Side-chain swaps in a minibinder against UPF0102 protein Cabys_2726

The starting design was a 93-residue helical minibinder that lay with its second and third helices against the bacterial UPF0102 protein Cabys_2726. All structures and binding effects here came from calculation, not experiment.

Target: MTQHDRKALGKRGEALAQRFLQEAGYRVVARNYRHGRGEIDLIVHNEEALAFVEVKSYHAQPLDLPELRVHKAKRRKIIETAYGFLEEHPVFEGYHLRFDVIIVDFSAYPAQITHYPAAFWLEEPF

Starting binder: QRLTAAELMRFARRLWREVEAAEAEDEAEEDEDEDEAERERRRRRFERILSHVKFAFQALIFIREDDGGDEEERQALLAIIRRNLRRAERRLQ

Structure prediction before any mutation:
Amino acid sequence: MTQHDRKALGKRGEALAQRFLQEAGYRVVARNYRHGRGEIDLIVHNEEALAFVEVKSYHAQPLDLPELRVHKAKRRKIIETAYGFLEEHPVFEGYHLRFDVIIVDFSAYPAQITHYPAAFWLEEPF
Amino acid sequence: QRLTAAELMRFARRLWREVEAAEAEDEAEEDEDEDEAERERRRRRFERILSHVKFAFQALIFIREDDGGDEEERQALLAIIRRNLRRAERRLQ
Repeated sequence: MTQHDRKALGKRGEALAQRFLQEAGYRVVARNYRHGRGEIDLIVHNEEALAFVEVKSYHAQPLDLPELRVHKAKRRKIIETAYGFLEEHPVFEGYHLRFDVIIVDFSAYPAQITHYPAAFWLEEPF
Repeated sequence: QRLTAAELMRFARRLWREVEAAEAEDEAEEDEDEDEAERERRRRRFERILSHVKFAFQALIFIREDDGGDEEERQALLAIIRRNLRRAERRLQ
């Protein structure tokens, strides 16, 4: 699969994830939101929650489980970007905050979409 | 002065305990005539406050683990996190 094909697949995955979230009652506040050196794929909210969403698209076979982890350097950038968003949008100060992952699996037809709300960024409970 | 992740983690831990204590005290004062919708709304209020504390704690763990980068940028991020924690603290009170 070429680099062009991978980029197109990622763009399709984000569009499907957005539609899925909208059908689930979320409103999209931002797409590909950038602050500093980071980017967040989708930022969505409903009446109670504000979610920062990472979309992962797969073309062929995830192994046993889709990888929900985000690499260390990317996690820092996402966190920095999320705080930049919160500073720029104070209306969300009272909202329930979440980091979510959406998996878009194109190995199936139609593509299988799985939403993992509050996909864990905390590695250690108290 | 200069902020540290460890300092803010201690703040976040203290605030987490304070939210839990406030929630427990609120539950002990519940009126038996109060309907379930009102109890759920109050529970969600504490959960919203706690989500900001959890969000900050997650960020601080990553910052502590990542020792690289620009110190000025680190300080700016820590200041933002501190402001968010202080806002959550005010919402609790």

On helix 2, binder F55 sat among the target's F52, A82, Y83, L97 and F99, while binder R48, S51 and H52 hydrogen-bonded to the target backbone between E93 and L97. Helix 3 covered target Y83 and paired arginines with target E87 and E93. Each variant was made from the best binder so far, the working design, and compared with it.

1. F55->I changed the ring in that hydrophobic pocket, and R87->E reversed a charge paired with target E87 and E93. Computed binding went down sharply, and no reliable pose emerged. Poorer pocket filling and repulsion between acids were both plausible causes.

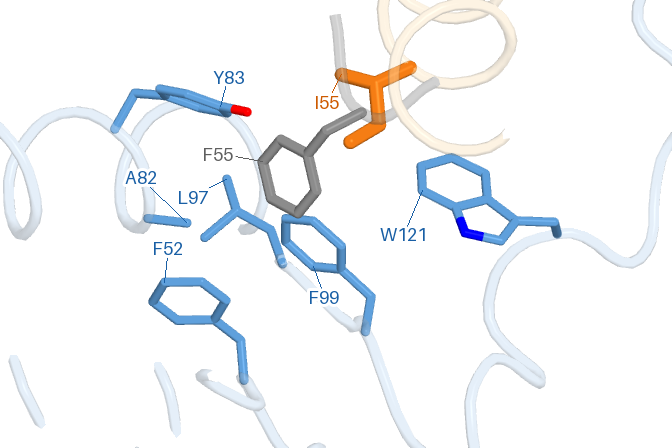
F55->I among target F52, Y83, L97 and F99, with the old side chain gray, the new one orange and target residues blue. Dashes in these pictures mark polar contacts in a single prediction; the text follows the consensus of the predictions, so the two can differ.

2. R48->L replaced an arginine touching target G94, Y95 and H96, while F55->Y added a hydroxyl to the pocket ring. The calculation strongly disfavored the pair. L48 lacked the hydrogen bond to target G94, and Y55 met target L97, F99 and W121 but left F52, A82 and Y83, perhaps because the hydroxyl was hard to bury.

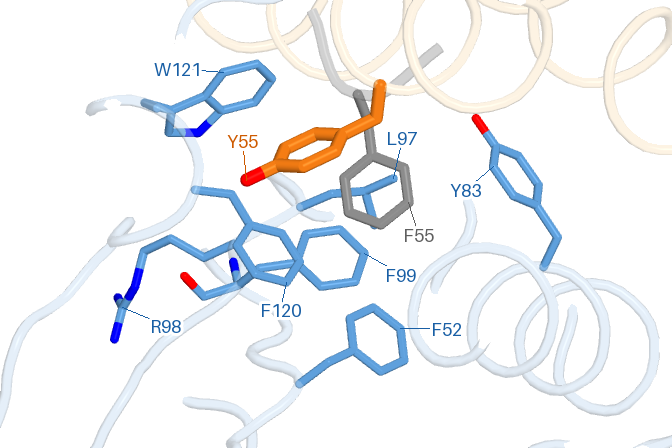
F55->Y with target Y83, L97, F99 and W121.

3. E47->T and F57->Y altered helix 2, where the glutamate grazed target H96 and the phenylalanine rested on target F126. The modelled interaction got stronger, and this became the working design. T47 still only grazed H96 and Y57 had no steady partner, so the contacts did not explain the gain.

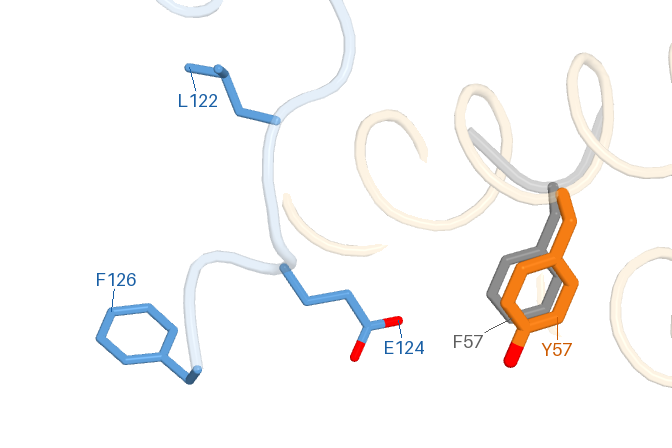
F57->Y near target L122, E124 and F126.

4. S51->M replaced the serine that lay against target H96 and hydrogen-bonded to the L97 backbone. The loop swaps G68->Q and D70->N came with it, at a backbone bond and a faint contact to target R76, respectively. Predicted binding fell steeply. M51 kept H96, but both hydrogen bonds disappeared, a likely cost.

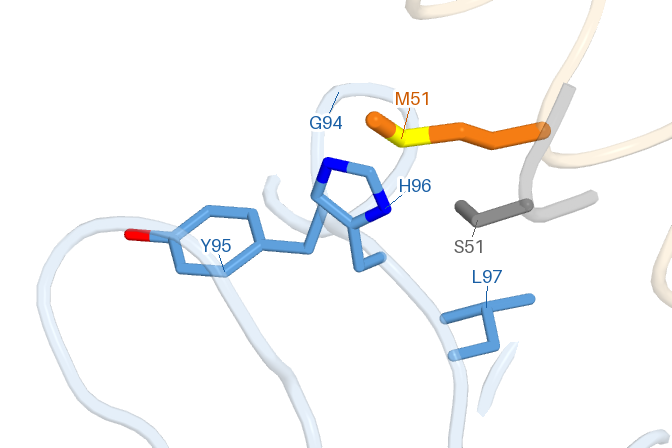
S51->M beside target Y95, H96 and L97.

5. R44->Q, A59->T and I61->V changed, in turn, a salt bridge to target E48, a contact with I79 and a glancing touch on E124. The set was predicted to diminish binding greatly. Q44 lost the bridge, V61 had no lasting contact, and T59 met target I79 and Y83, possibly crowding a close approach between helices.

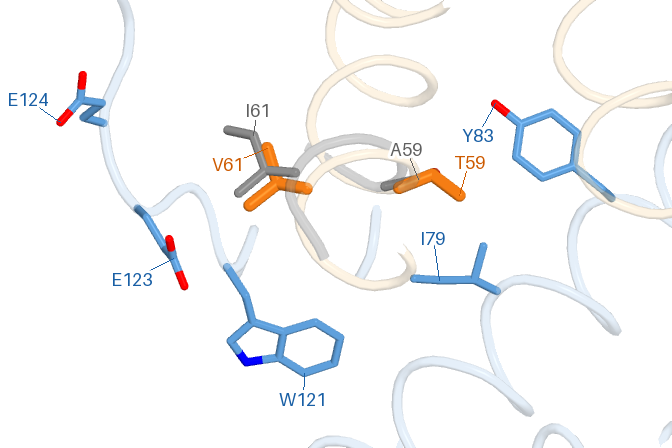
A59->T and I61->V with target I79, Y83 and E124.

6. F55->T shrank the pocket residue, which by now also touched target W121, and I81->F enlarged a helix 3 contact with target Y83. Computed binding dropped a long way, with no dependable pose. A small polar threonine probably left the pocket underfilled, though the added ring may also have interfered.

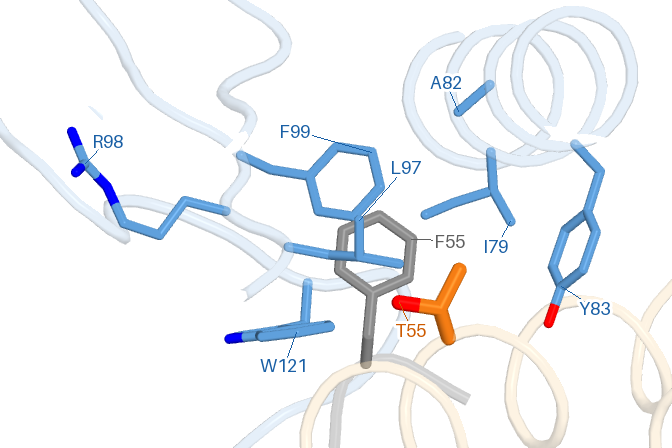
F55->T among target A82, Y83, L97 and F99.

7. S51->Y put a ring at the serine bonded to target L97, and E65->V removed an acid that brushed target K72. The modelled interaction got much weaker. V65 found no partner, and Y51 leaned on target H96 without the backbone bond, suggesting that bulk was no substitute for it.

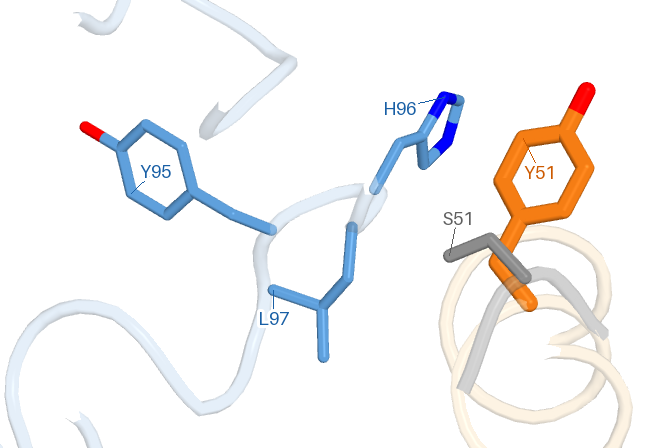
S51->Y beside target Y95, H96 and L97.

8. Q58->V and A59->K changed helix 2 neighbors resting on target W121 and I79, respectively. The calculation heavily disfavored them and could not settle on a pose. A long, charged lysine seemed a poor match for the hydrophobic I79, but it was not tested alone.

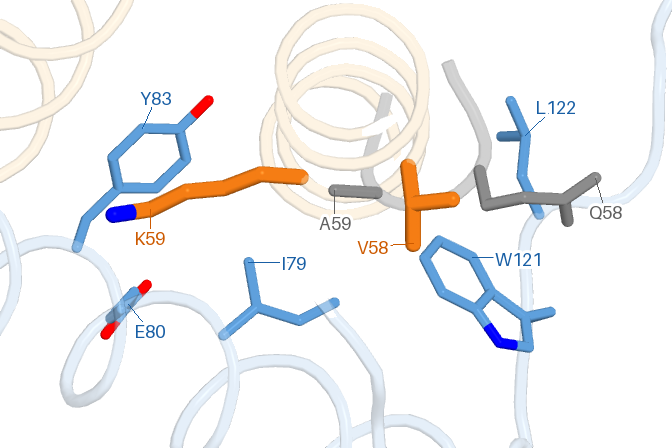
Q58->V and A59->K near target I79, Y83 and W121.

9. H52->F removed a histidine bonded to the backbone of target E93 and Y95, F55->S took away the pocket ring, and A56->F enlarged a residue whose backbone bonded to target Y83. Predicted binding plunged, leaving no trustworthy pose. Lost hydrogen bonds, an emptied pocket and crowding could each have contributed.

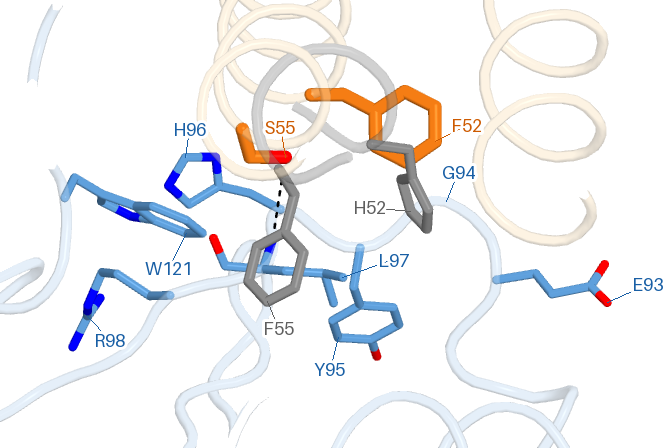
F55->S and H52->F with target E93, Y95, L97 and W121.

10. Q58->V, at the contact with target W121, was paired with F62->L, whose ring had lain on target R75 and I79. Computed binding went down. V58 touched target I79, W121 and E124, while L62 shifted to K72, R75 and R76. Those charged neighbors may have suited leucine poorly.

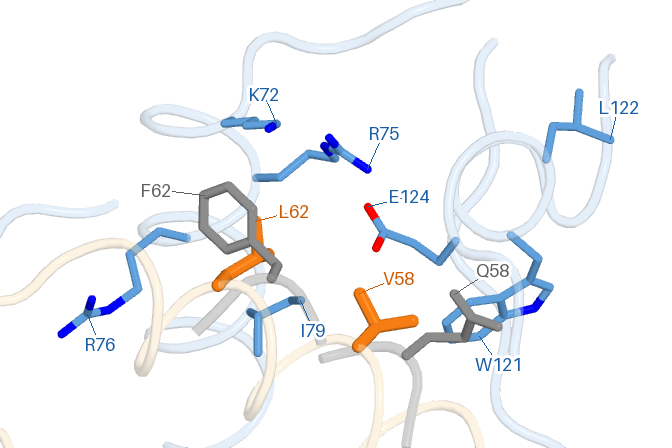
F62->L and Q58->V with target R75, R76, I79 and W121.

11. S51->N and F62->W enlarged the serine bonded to target L97 and the ring on target R75 and I79. Predicted binding stayed about level, so neither was kept. N51 preserved the backbone bond, and W62 added target V70, F120 and a hydrogen bond to E123. Losses elsewhere, including binder A56's bond to target Y83, may have offset this.

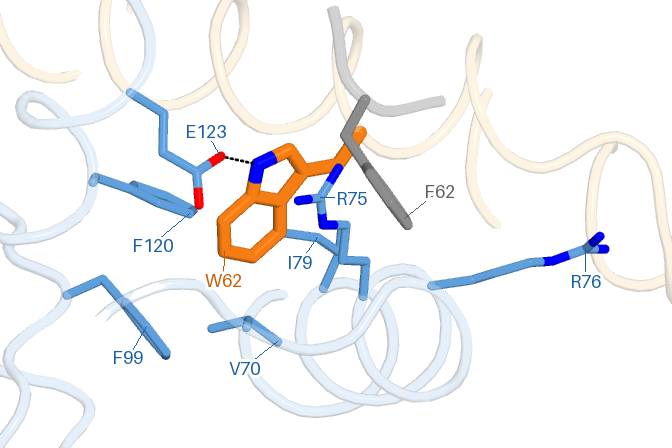
F62->W among target V70, R75, I79, F120 and E123.

12. R44->H and R87->Y replaced arginines bridging to target E48 and to E87 and E93, while S51->L replaced the serine bonded to target L97. The modelled interaction became far weaker, and the binder could not be placed reliably. Losing several polar anchors at once was the probable cause.

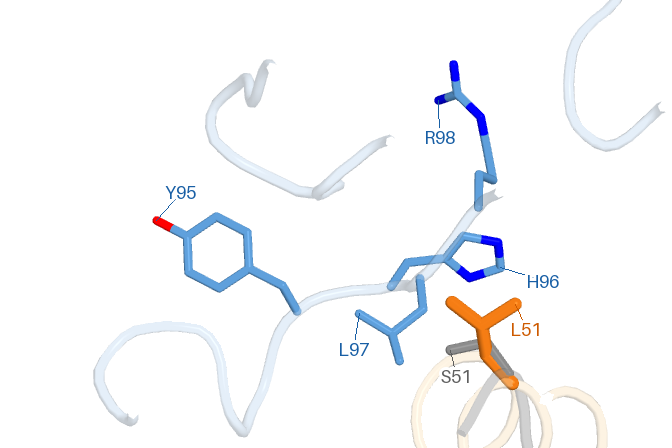
S51->L, laid onto the earlier design's pose, beside target H96 and L97.

13. F55->M made the pocket residue flexible, while A59->G and F62->A trimmed side chains on target I79 and, for F62, R75. Computed binding went up, and all three joined T47 and Y57 in the working design. M55 touched target A82, Y83, F99, W121 and now L86, G59 skimmed I79, and A62 met R76. Less bulk may have let helix 2 settle differently, since binder T47 gained a backbone hydrogen bond to target H96, but no swap could be credited alone.

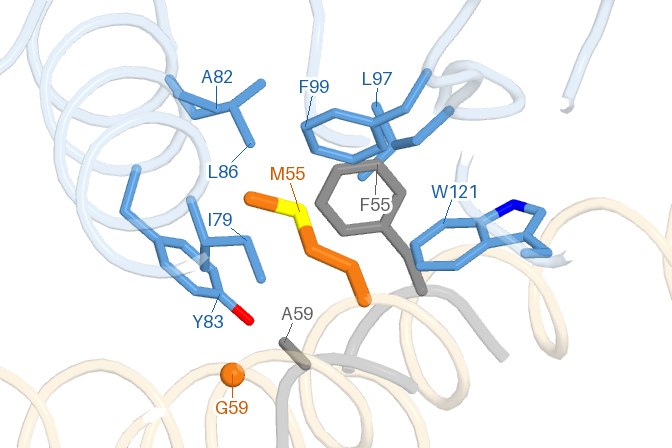
F55->M and A59->G among target I79, Y83, L86, F99 and W121.

14. H52->Q changed the histidine bonded to target E93 and Y95, K54->R a contact with target W121, and N84->H one with target Y83. The calculation showed no real preference, and the working design stood. Q52 bonded to the target backbone at G94 and Y95, R54 kept W121, and H84 added target L86 and a bond to E87. These looked like roughly equivalent polar exchanges.

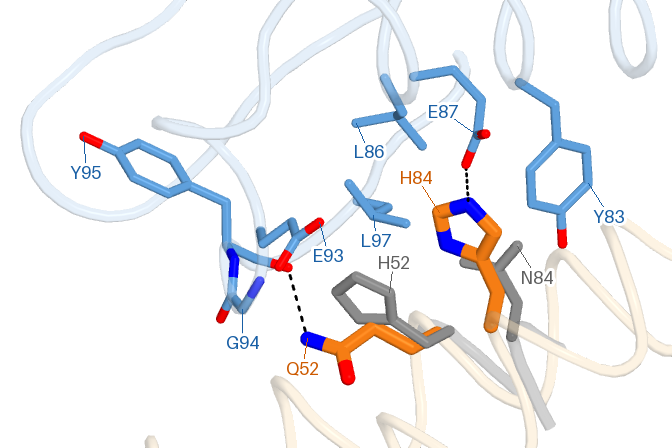
H52->Q and N84->H with target Y83, E87, G94 and Y95.

15. K54->G removed a side chain lying on target W121, I81->L reshaped one on Y83, and R91->K changed one that touched E93 and bonded to its backbone. Together they were predicted to diminish binding. L81 kept its contact and K91 only its hydrogen bond, while G54 hardly reached the target. Reduced packing or glycine's low helix propensity could have been responsible.

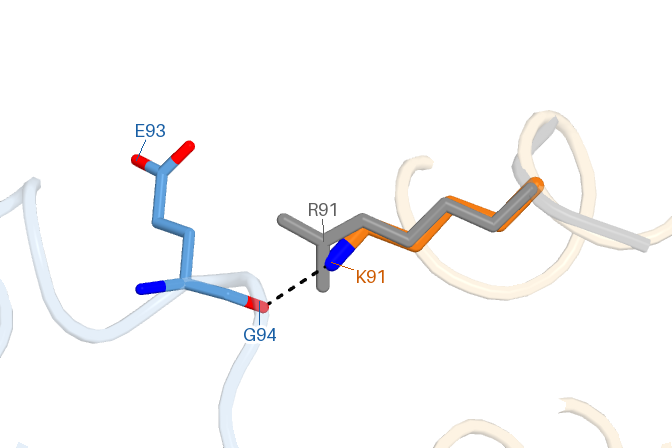
R91->K beside target E93 and G94.

16. Q58->M altered a contact with target W121, while E73->Q and R87->L removed salt bridges to target R37 and E93. Computed binding was essentially unchanged, and the swaps were set aside. M58 stayed on W121, Q73 brushed target R76 and L87 had no steady contact, suggesting that those bridges mattered little here.

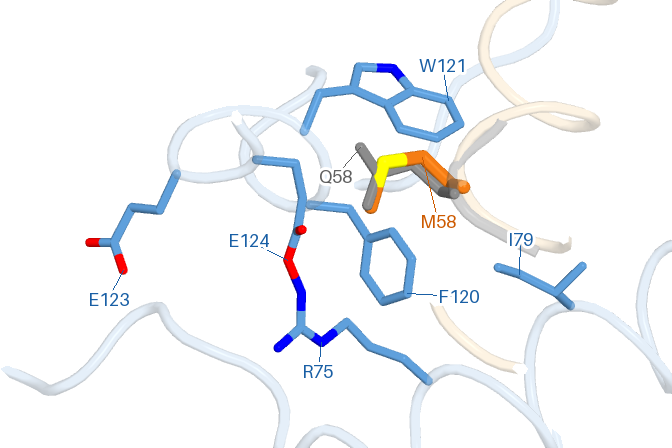
Q58->M near target I79, F120 and W121.

17. Y57->H replaced a ring that now rested on target F126, and R87->Y the arginine paired with target E93. The modelled interaction got weaker. Both new residues touched the same partners, but the bridge was gone and binder H52 and R91 stopped packing against E93. The tyrosine may have disturbed that cluster, or histidine may have covered F126 less well.

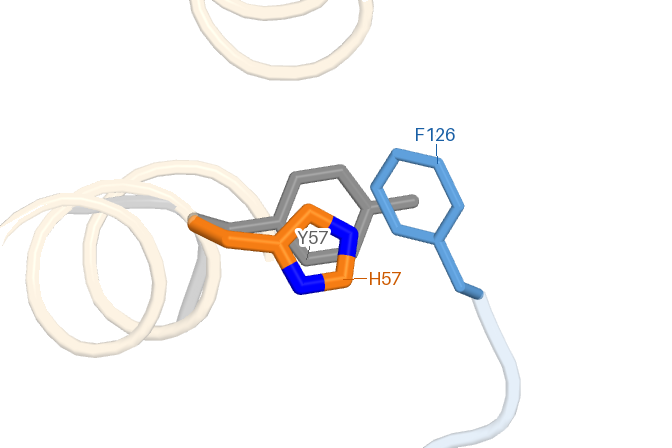
Y57->H against target F126.

18. S51->T added a methyl group beside target H96 and L97, and I80->M changed a helix 3 contact with target Y83. The calculation disfavored this variant. T51 kept the backbone bond and M80 also reached target E87, but binder T47 lost its bond to H96 and binder E65 its bridge to R75, hinting at a small shift of helix 2.

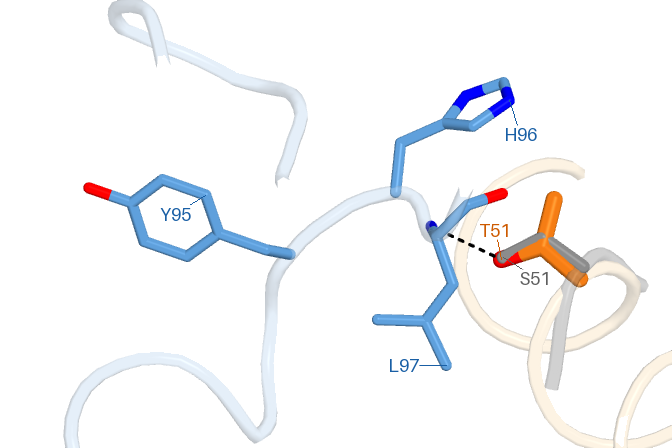
S51->T beside target Y95, H96 and L97.

19. A12->I enlarged a helix 1 residue with no regular target contact, and S51->N again replaced the serine on target H96 and L97. Computed binding fell sharply. N51 retained the serine's contacts, although binder T47 lost its bond to H96 and Q58 came off target W121. Since asparagine had been tolerated in variant 11, I12 may have disturbed the binder's own packing, though the working design had also changed.

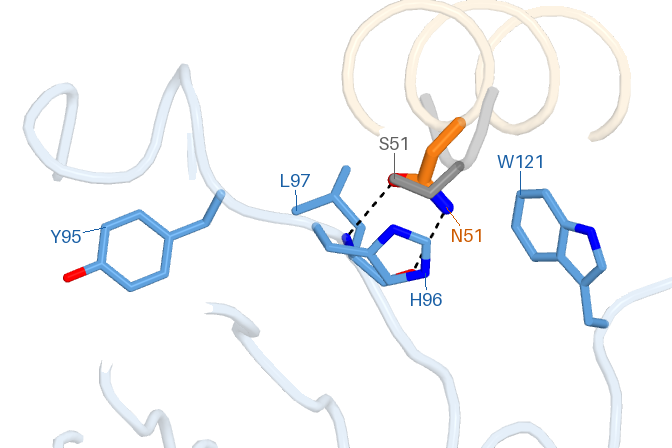
S51->N with target H96, L97 and W121.

The best design overall was variant 13, which carried E47->T, F55->M, F57->Y, A59->G and F62->A. It was predicted to bind better than the start, with a confidently modelled interface.

Final binder: QRLTAAELMRFARRLWREVEAAEAEDEAEEDEDEDEAERERRRRRFTRILSHVKMAYQGLIAIREDDGGDEEERQALLAIIRRNLRRAERRLQ

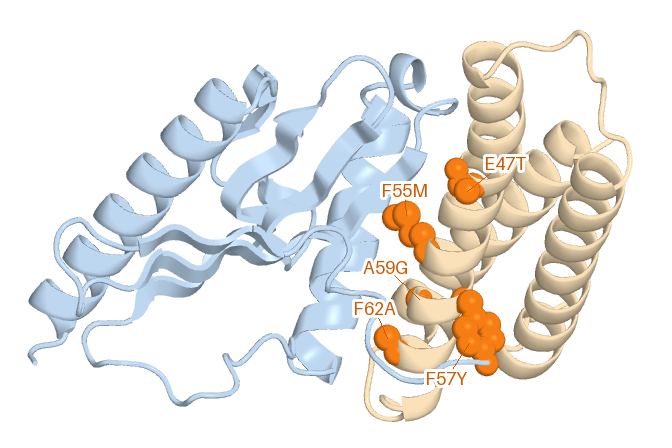
The final complex, with the target pale blue, the binder pale orange and side chains that differ from the start as orange spheres.

For this target, the predictions favored a substantial hydrophobic side chain at binder position 55, in the pocket around target A82, Y83 and F99. Phenylalanine served, and methionine did better when accompanied by small residues at 59 and 62. They also favored polar groups along the target backbone from E93 to L97: serine at binder position 51, histidine or possibly glutamine at 52, and arginines at 48 and 91. Around that core, the best binder covered target W121 with K54 and Q58, F126 with Y57, and Y83 with I80, I81 and N84, and paired its R44 with target E48.

The calculations argued against isoleucine, tyrosine or small polar residues at 55, bulky side chains that gave up the backbone bond at 51, and larger residues at 59. Every variant combined swaps, so these preferences were inferred from combinations rather than from isolated changes.